Researcher: The target is a UspA domain-containing protein from Burkholderiaceae.

Target sequence: MLKLLVPVGQSQRSLQAVRHAAFLYHERCASEVVLVNVQPPLESTRLEAFHSLAKLRQIEHDFSEGELAQAIGILKDADVKYSVAMKVGPIADAIAACATENGCDEIVVVAPRRDPVHALTHCFHRSILDRLVRIASVPVTAVR

Starting minibinder sequence: GKEYIAGIDVLYNPEKGVFNFLLSVDPVDGEEDEDDEVAQRIFQELSKMKVELNKELTALVNQ

This is the structural model for those sequences.
């Protein structure tokens, strides 16, 4: 049985990966789910030109807390054995490190939907997924 | 009825010795709907297939 790592807080669609992990648990494919919330490091970005570093960090924190609470709710309501890890750092690197540190057997993530209007958003999420696939020492399953 | 395009994309990483998977369920017409029970059932079937594929493919490359 697998120990699954599920990153949350990267997009609202992360809950799809959490629902799939709960399904695998109840099908006896998984024995435990580790939720990881990764905040990217505060770096120079164009957004910093419009907000203080403290305010930007608060906005990211508020978004991640809401989605994490919903993810925990899904796992609790489904009686899934779970734990929670909090990380700050480059997203793909932190996810892969968390999988190793917790002895996870597989990483379950969401992939961006096909959306021709938001092609740049697809490239950004594809870049994170591509890096994660390259650096992780365990299988990565992406759900779209 | 509503139509979907569904699939499993498989990528082998020989440096890590693992298979990576993309599970897709895309409605042909209309928008993503979190409450779409048919799409969720399709995702569940893809997940079961992925578990079996990973077992079979991993056994194949390790022989």
């Amino acid at each position: 049985m697998l120990k699954l790592l599920v990153p949350v807080g990267q997009s609202q669609r992360s809950l799809q990966a959490v629902r799939h992990a709960a399904f695998l648990y109840h099908e006896r494919c998984a024995s435990e789910v580790v939720l990881v919330n990764v905040q990217p490091p505060l770096e120079s970005t164009r957004l910093e030109a419009f907000h203080s570093l403290a305010k930007l960090r608060q906005i990211e924190h508020d978004f991640s807390e809401g989605e994490l609470a919903q993810a925990i709710g899904i796992l609790k309501d489904a009686d899934v054995k779970y734990s929670v890890a909090m990380k700050v750092g480059p997203i793909a690197d932190a996810i892969a490190a968390c999988a190793t540190e917790n002895g996870c057997d597989e990483i379950v993530v969401v992939a961006p939907r096909r959306d021709p209007v938001h092609a740049l958003t697809h490239c950004f999420h594809r870049s994170i997924l591509d890096r994660l696939v390259r650096i992780a020492s365990v299988p990565v399953t992406a759900v779209r | 009825g509503k139509e979907y395009i569904a699939g499993i994309d498989v990528l082998y990483n020989p440096e890590k010795g693992v298979f990576n998977f993309l599970l897709s369920v895309d409605p042909v017409d209309g928008e993503e709907d979190e409450d779409d029970e048919v799409a969720q059932r399709i995702f569940q079937e893809l997940s079961k297939m992925k578990v079996e594929l990973n077992k079979e493919l991993t056994a194949l490359v390790n022989q």

All structures and binding effects here are predictions rather than measurements, and they may be mistaken.

The first mutant is E37P, in the binder's first helix, where the glutamate has no lasting contact with the target. Does it do anything to binding at all?

Modeller: Yes, it strengthens predicted binding, and E37P is carried forward. The proline makes no lasting contact either, so the contacts don't explain the gain. Proline restricts the backbone, which might help set the local shape of the binder.

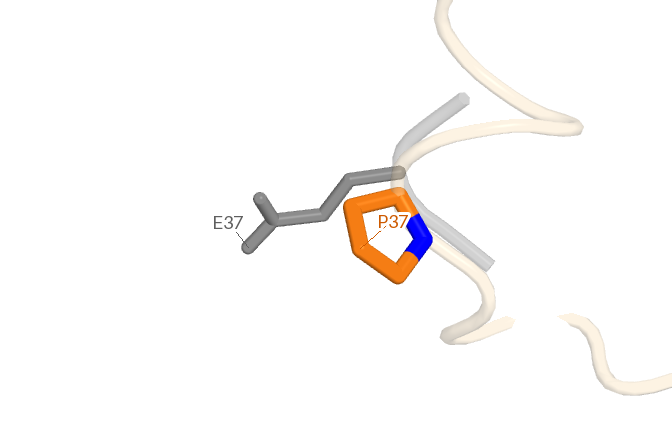
Close-up of E37P, with the old side chain gray and the new one orange; target residues, blue in these close-ups, are too distant to appear here. In every panel, a dashed line is a polar contact in that particular model; the discussion ignores those that don't recur across predictions.

Researcher: In the same helix, binder Q40 hydrogen-bonds to target Q16. Does the Q40E mutant lose affinity?

Modeller: No, predicted affinity is about preserved, and the best design so far keeps Q40. The glutamate gives up the bond to target Q16, while binder S24 gains one to target R144. The two changes may offset each other.

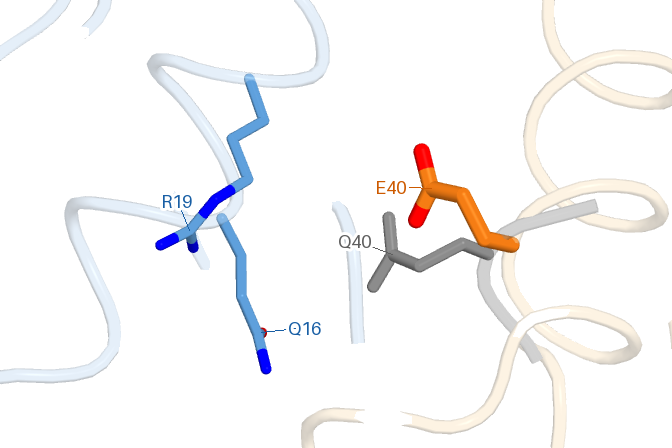
Q40E, shown with target Q16 and R19.

Researcher: V25, on the binder's second strand, only grazes target R144. Is V25S favourable or unfavourable for binding?

Modeller: Unfavourable in the prediction, so valine stays. Serine brushes target R144 just as lightly, which suggests the cause lies within the binder. Branched, nonpolar valine suits a strand better than serine does, and may help hold this one in shape.

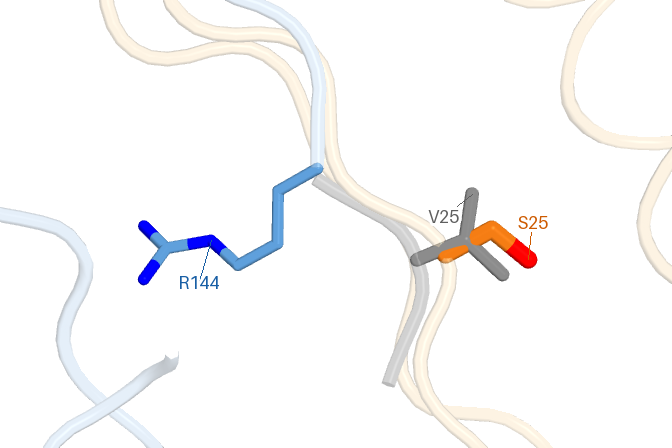
V25S, shown with target R144.

Researcher: Binder E34 sits in a loop, in faint contact with target Q12, R13, L15, Q16 and R19. What is the effect of E34Q on binding?

Modeller: Negative, as modelled, and the edit is dropped. The glutamine rests against target R13. Elsewhere, binder S24 gains a hydrogen bond to target R144, and binder D35 a salt bridge to target R19. Those additions probably fail to repay the loss of a negative charge beside the target's arginines.

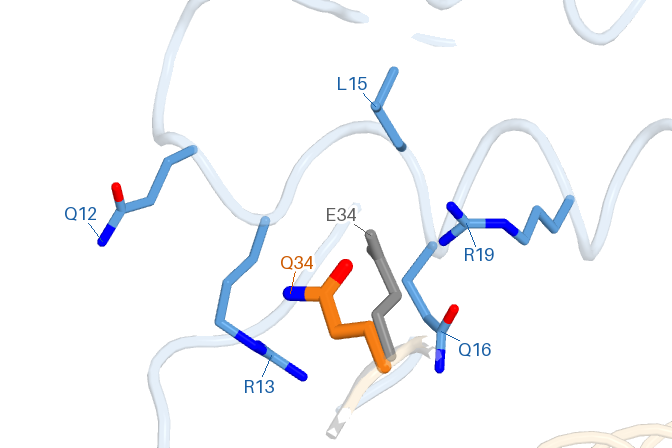
E34Q, shown with target Q12, R13, L15, Q16 and R19.

Researcher: E34D shortens that same loosely engaged glutamate by one carbon. Does it reduce the binder's affinity?

Modeller: No, it raises the predicted affinity, and E34D joins E37P in the best design so far. The aspartate forms salt bridges with target R13 and R113 and lies against target Q16. Taken with the glutamine result, this suggests that both charge and placement matter: the shorter, less flexible acid seems to hold its charge where both arginines can reach it.

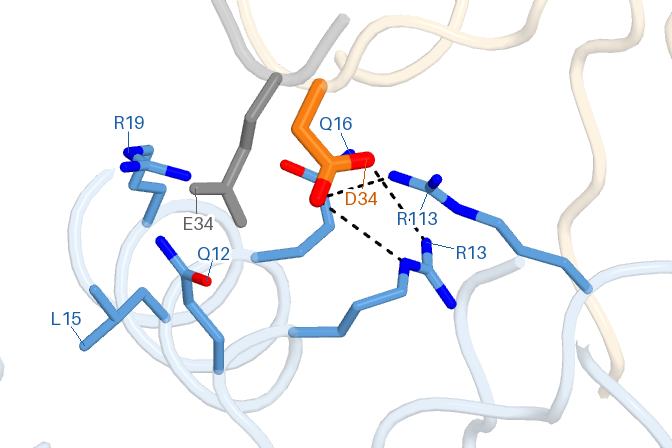
E34D, shown with target Q12, R13, L15, Q16, R19 and R113.

Researcher: The next mutant combines D26Q and K48Y. Binder D26, on the second strand, has a salt bridge to target R114, and binder K48, on the first helix, leans on target F23. Is the pair affinity-enhancing, affinity-reducing or affinity-neutral?

Modeller: Affinity-reducing, by a large predicted margin, so neither edit is kept. The glutamine has a hydrogen bond to target R114 in place of the salt bridge. The tyrosine touches target F23 and E27 and hydrogen-bonds to the latter. Losing an acid beside an arginine could be costly, as could fitting in a bulky ring, but neither edit appears alone, so the blame can't be assigned.

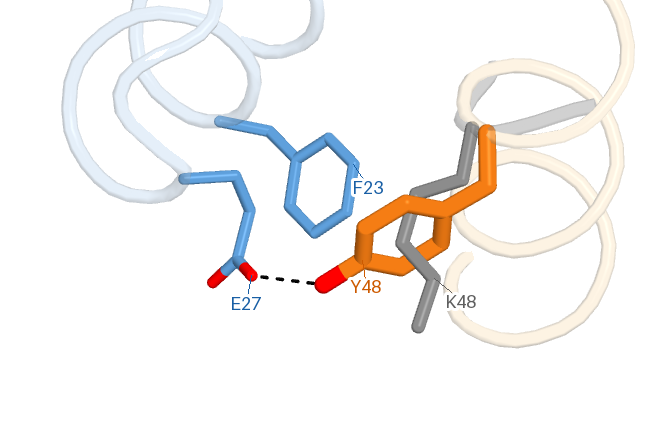
K48Y, shown with target F23 and E27.

Researcher: Binder V38, in the first helix, has no persistent partner on the target. Does V38E affect binding at all?

Modeller: Yes, it greatly weakens predicted binding, and valine is retained. The glutamate finds no partner either, and binder D34 loses its salt bridge to target R13. One possibility is that another charge in this very acidic stretch of the binder, replacing a nonpolar side chain, unsettles the helix and the loop before it.

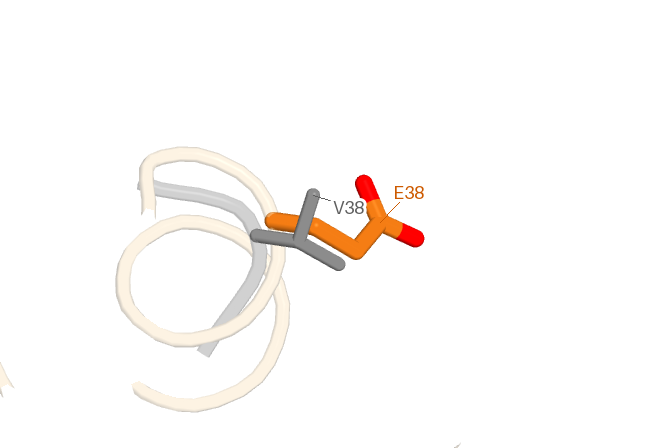
V38E, with no target residue near enough to be drawn.

Researcher: Further along that helix, binder S47 hydrogen-bonds to target H20 and touches target F23. Does the S47R mutant lose affinity?

Modeller: Yes, the computed loss is large, and the edit is set aside. The arginine hydrogen-bonds to target Q16 and stretches along target R19, H20 and F23. Contacts also shift further away: binder N13 loses its bond to the backbone of target V133, and binder K16 and V18 come away from target I135 and V138, respectively. Binder K16 gains bonds to the backbone of target R134 and A136, and binder L22 meets target C123. The long side chain may be crowding the target's helix and changing how the whole binder sits.

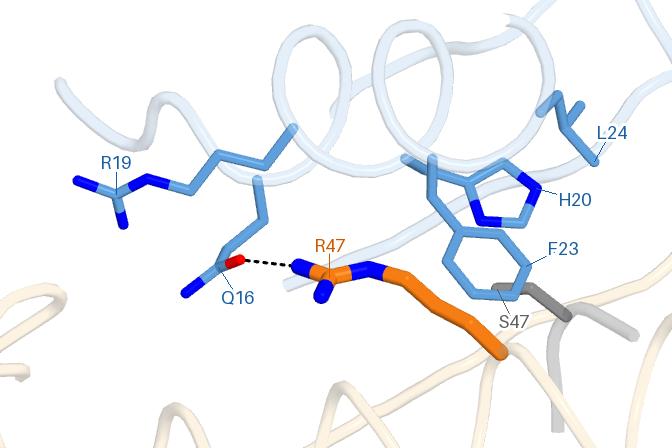
S47R, shown with target Q16, R19, H20, F23 and L24.

Researcher: Now take S47A together with K48L. Both original binder residues touch target F23, and the serine also has its bond to target H20. Is this pair favourable or unfavourable?

Modeller: Favourable for predicted binding, and both edits enter the best design so far. Alanine gives up the hydrogen bond but still touches target F23, leucine lies against target F23 and E27, and binder V51 now reaches target L24. A more nonpolar helix face probably fits this patch more snugly, though neither edit can be credited separately.

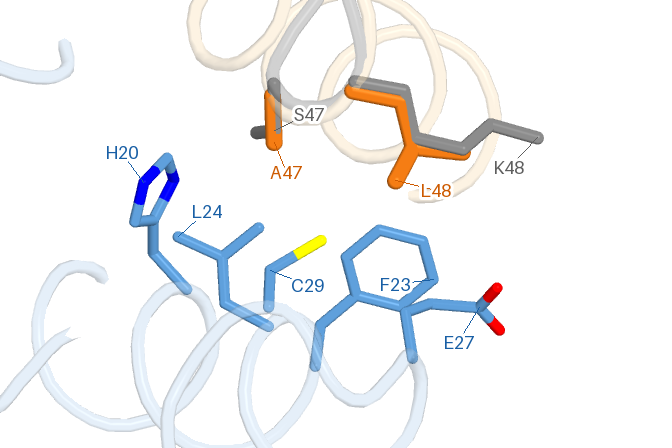
S47A and K48L, shown with target H20, F23, L24, E27 and C29.

Researcher: Binder F21, on the second strand, forms backbone hydrogen bonds with target V140 and A142 and rests on target T141. What does F21N do to binding?

Modeller: Negative, according to the prediction, so phenylalanine stays. Asparagine keeps the backbone bonds but loses the contact with target T141. Binder D26 also sits less closely against target R114, and binder V51 leaves target L24. Backbone pairing alone seems insufficient here, and the ring probably supplies packing that helps seat the binder.

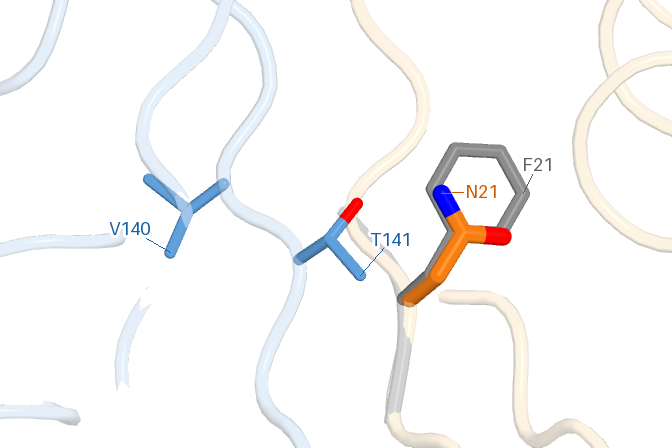
F21N, shown with target V140 and T141.

Researcher: Binder K50, in the first helix, makes a salt bridge with target E106 and touches target T141. Does K50G reduce affinity?

Modeller: No, it leaves modelled affinity about as it is, and the best design so far keeps its lysine. Glycine holds neither contact. Binder V25 gains a backbone bond to target R144, and binder F43 replaces binder L23 against target V143. Those adjustments may compensate, or the salt bridge may be worth little, as is common when water competes for the charges.

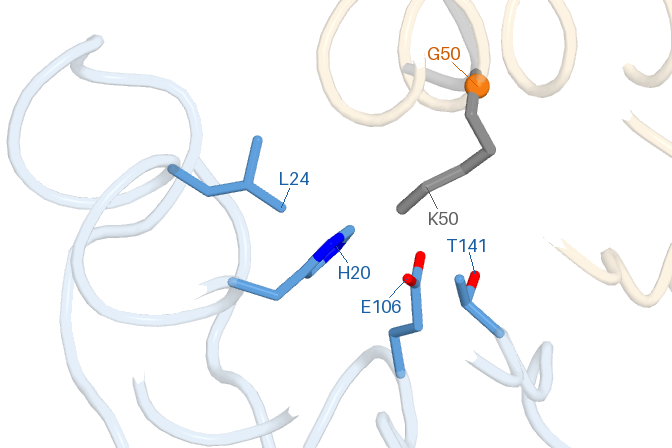
K50G, shown with target H20, L24, E106 and T141.

Researcher: Binder K16 lies in a loop against target I135 and A136. How would you categorise the effect of K16R on affinity: enhancing, reducing or neutral?

Modeller: Affinity-neutral in the prediction, so it isn't adopted. Arginine stays against target I135 and hydrogen-bonds to its backbone, but no longer rests on target A136. This looks like an even trade between two long, positive side chains.

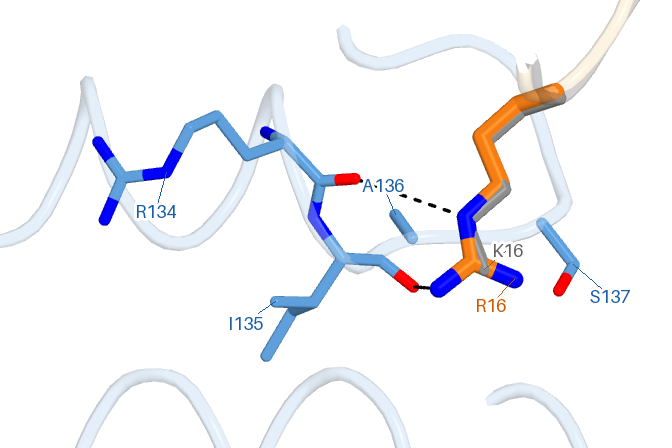
K16R, shown with target R134, I135, A136 and S137.

Researcher: On the second strand, binder V18 contacts target V138 and P139. Does V18W make any difference to binding?

Modeller: Not really, it is predicted to be neutral, and valine remains. Tryptophan keeps those contacts and adds target S137. Binder V25 and K50 gain hydrogen bonds to target R144 and T141, respectively, and binder F43 meets target Q16. However, binder K16 loses target I135 and A136, and binder N20 loses target V133. The large ring appears to redistribute contacts without improving the overall fit.

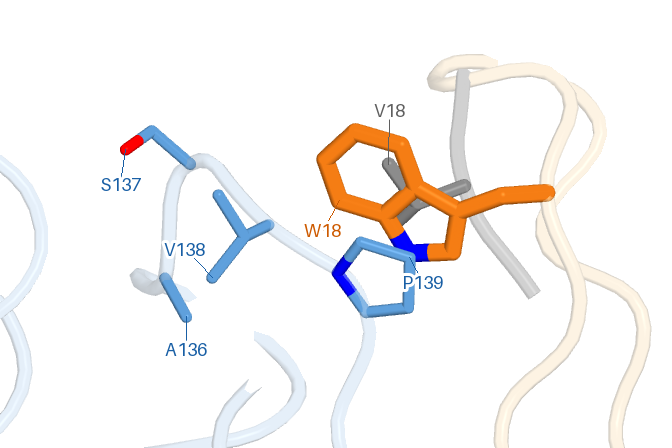
V18W, shown with target A136, S137, V138 and P139.

Researcher: Binder Q44, in the first helix, sits against target F23. Does the Q44N mutant lose affinity?

Modeller: No, computed affinity is essentially preserved, and the best design so far is unchanged. Asparagine still reaches target F23, while binder F43 takes over from binder L23 at target V143. The extra length of glutamine seems unnecessary for this contact.

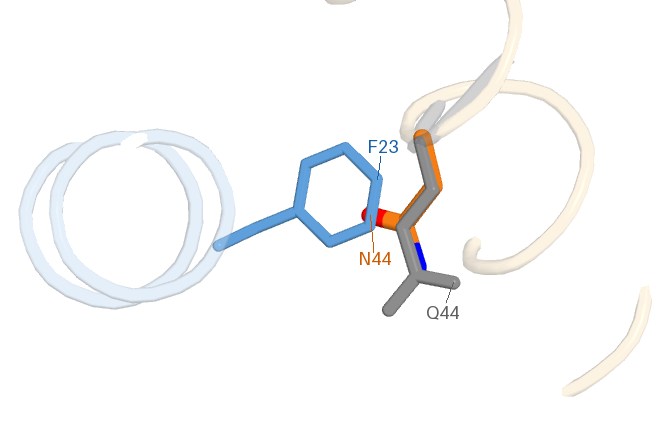
Q44N, shown with target F23.

Researcher: V18I and D26E come together on the second strand. Binder V18 touches target V138 and P139, while binder D26 lies against target R114 and forms a salt bridge with it. Favourable or unfavourable?

Modeller: Neither; predicted binding looks much the same, and the pair isn't carried forward. Isoleucine keeps valine's contacts, and glutamate bridges to both target R114 and R144. Binder D35 gains a salt bridge to target R19, and binder K16 exchanges its contact with target I135 for bonds to the backbone of target R134 and A136. Both edits conserve side-chain chemistry, which may explain the tie, though opposing effects could also cancel.

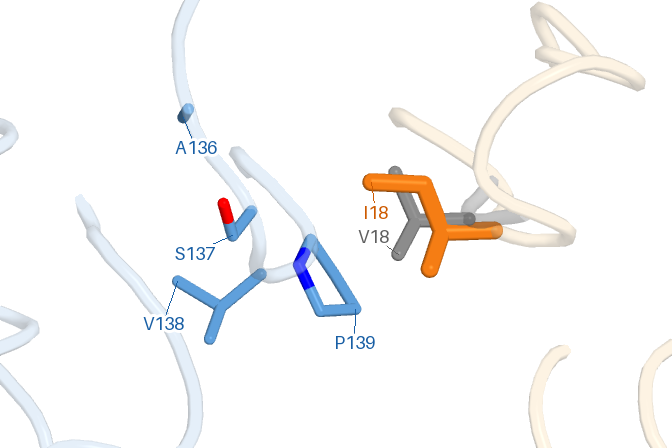
V18I, shown with target A136, S137, V138 and P139.

Researcher: Q44W puts a large ring where the binder's glutamine meets target F23. What is its effect on binding?

Modeller: Neutral, as computed, so glutamine stays. Tryptophan also rests on target F23, and binder F43 again replaces binder L23 at target V143. With glutamine, asparagine and tryptophan faring alike, this position probably has room to spare and gains little from an aromatic ring.

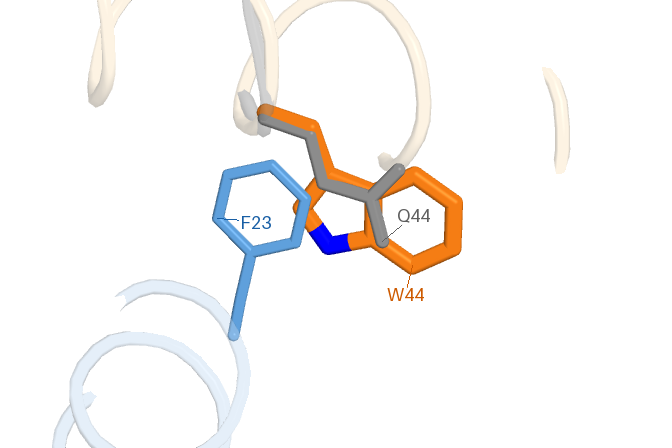
Q44W, shown with target F23.

Researcher: Which design is best overall?

Modeller: The one carrying E34D, E37P, S47A and K48L. It is predicted to bind far better than the starting design, and its interface is modelled with confidence.

Final sequence: GKEYIAGIDVLYNPEKGVFNFLLSVDPVDGEEDDDDPVAQRIFQELALMKVELNKELTALVNQ

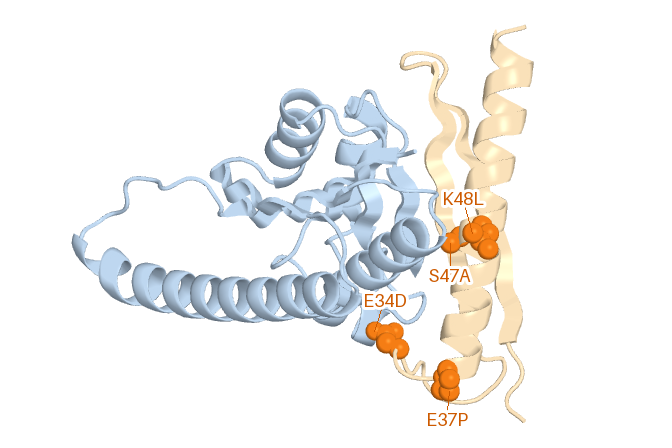
The whole final complex, with the target pale blue, the binder pale orange and the side chains that differ from the start as orange spheres.

Researcher: What does this target want from a binder?

Modeller: The predictions favour a binder strand, N20 to L23, paired through its backbone with target V140 to R144. Phenylalanine is preferred to asparagine at binder position 21, and valine to serine at 25. They also favour acids facing the target's arginines: binder D26 at target R114, binder E32 at target R113, and especially a short aspartate at binder position 34, reaching target R13 and R113. Against target F23, L24, E27 and C29, they favour a nonpolar helix face made of binder A47, L48 and V51. Away from direct contact, they prefer proline at binder position 37 and valine at 38.

Binder positions 16, 18, 40, 44 and 50 tolerate the substitutions tried, with no clear predicted gain. The changes to avoid in the binder are removing the charge at 34, putting glutamate at 38 or arginine at 47, combining D26Q with K48Y, and replacing the nonpolar residues at 21 or 25 with small polar ones.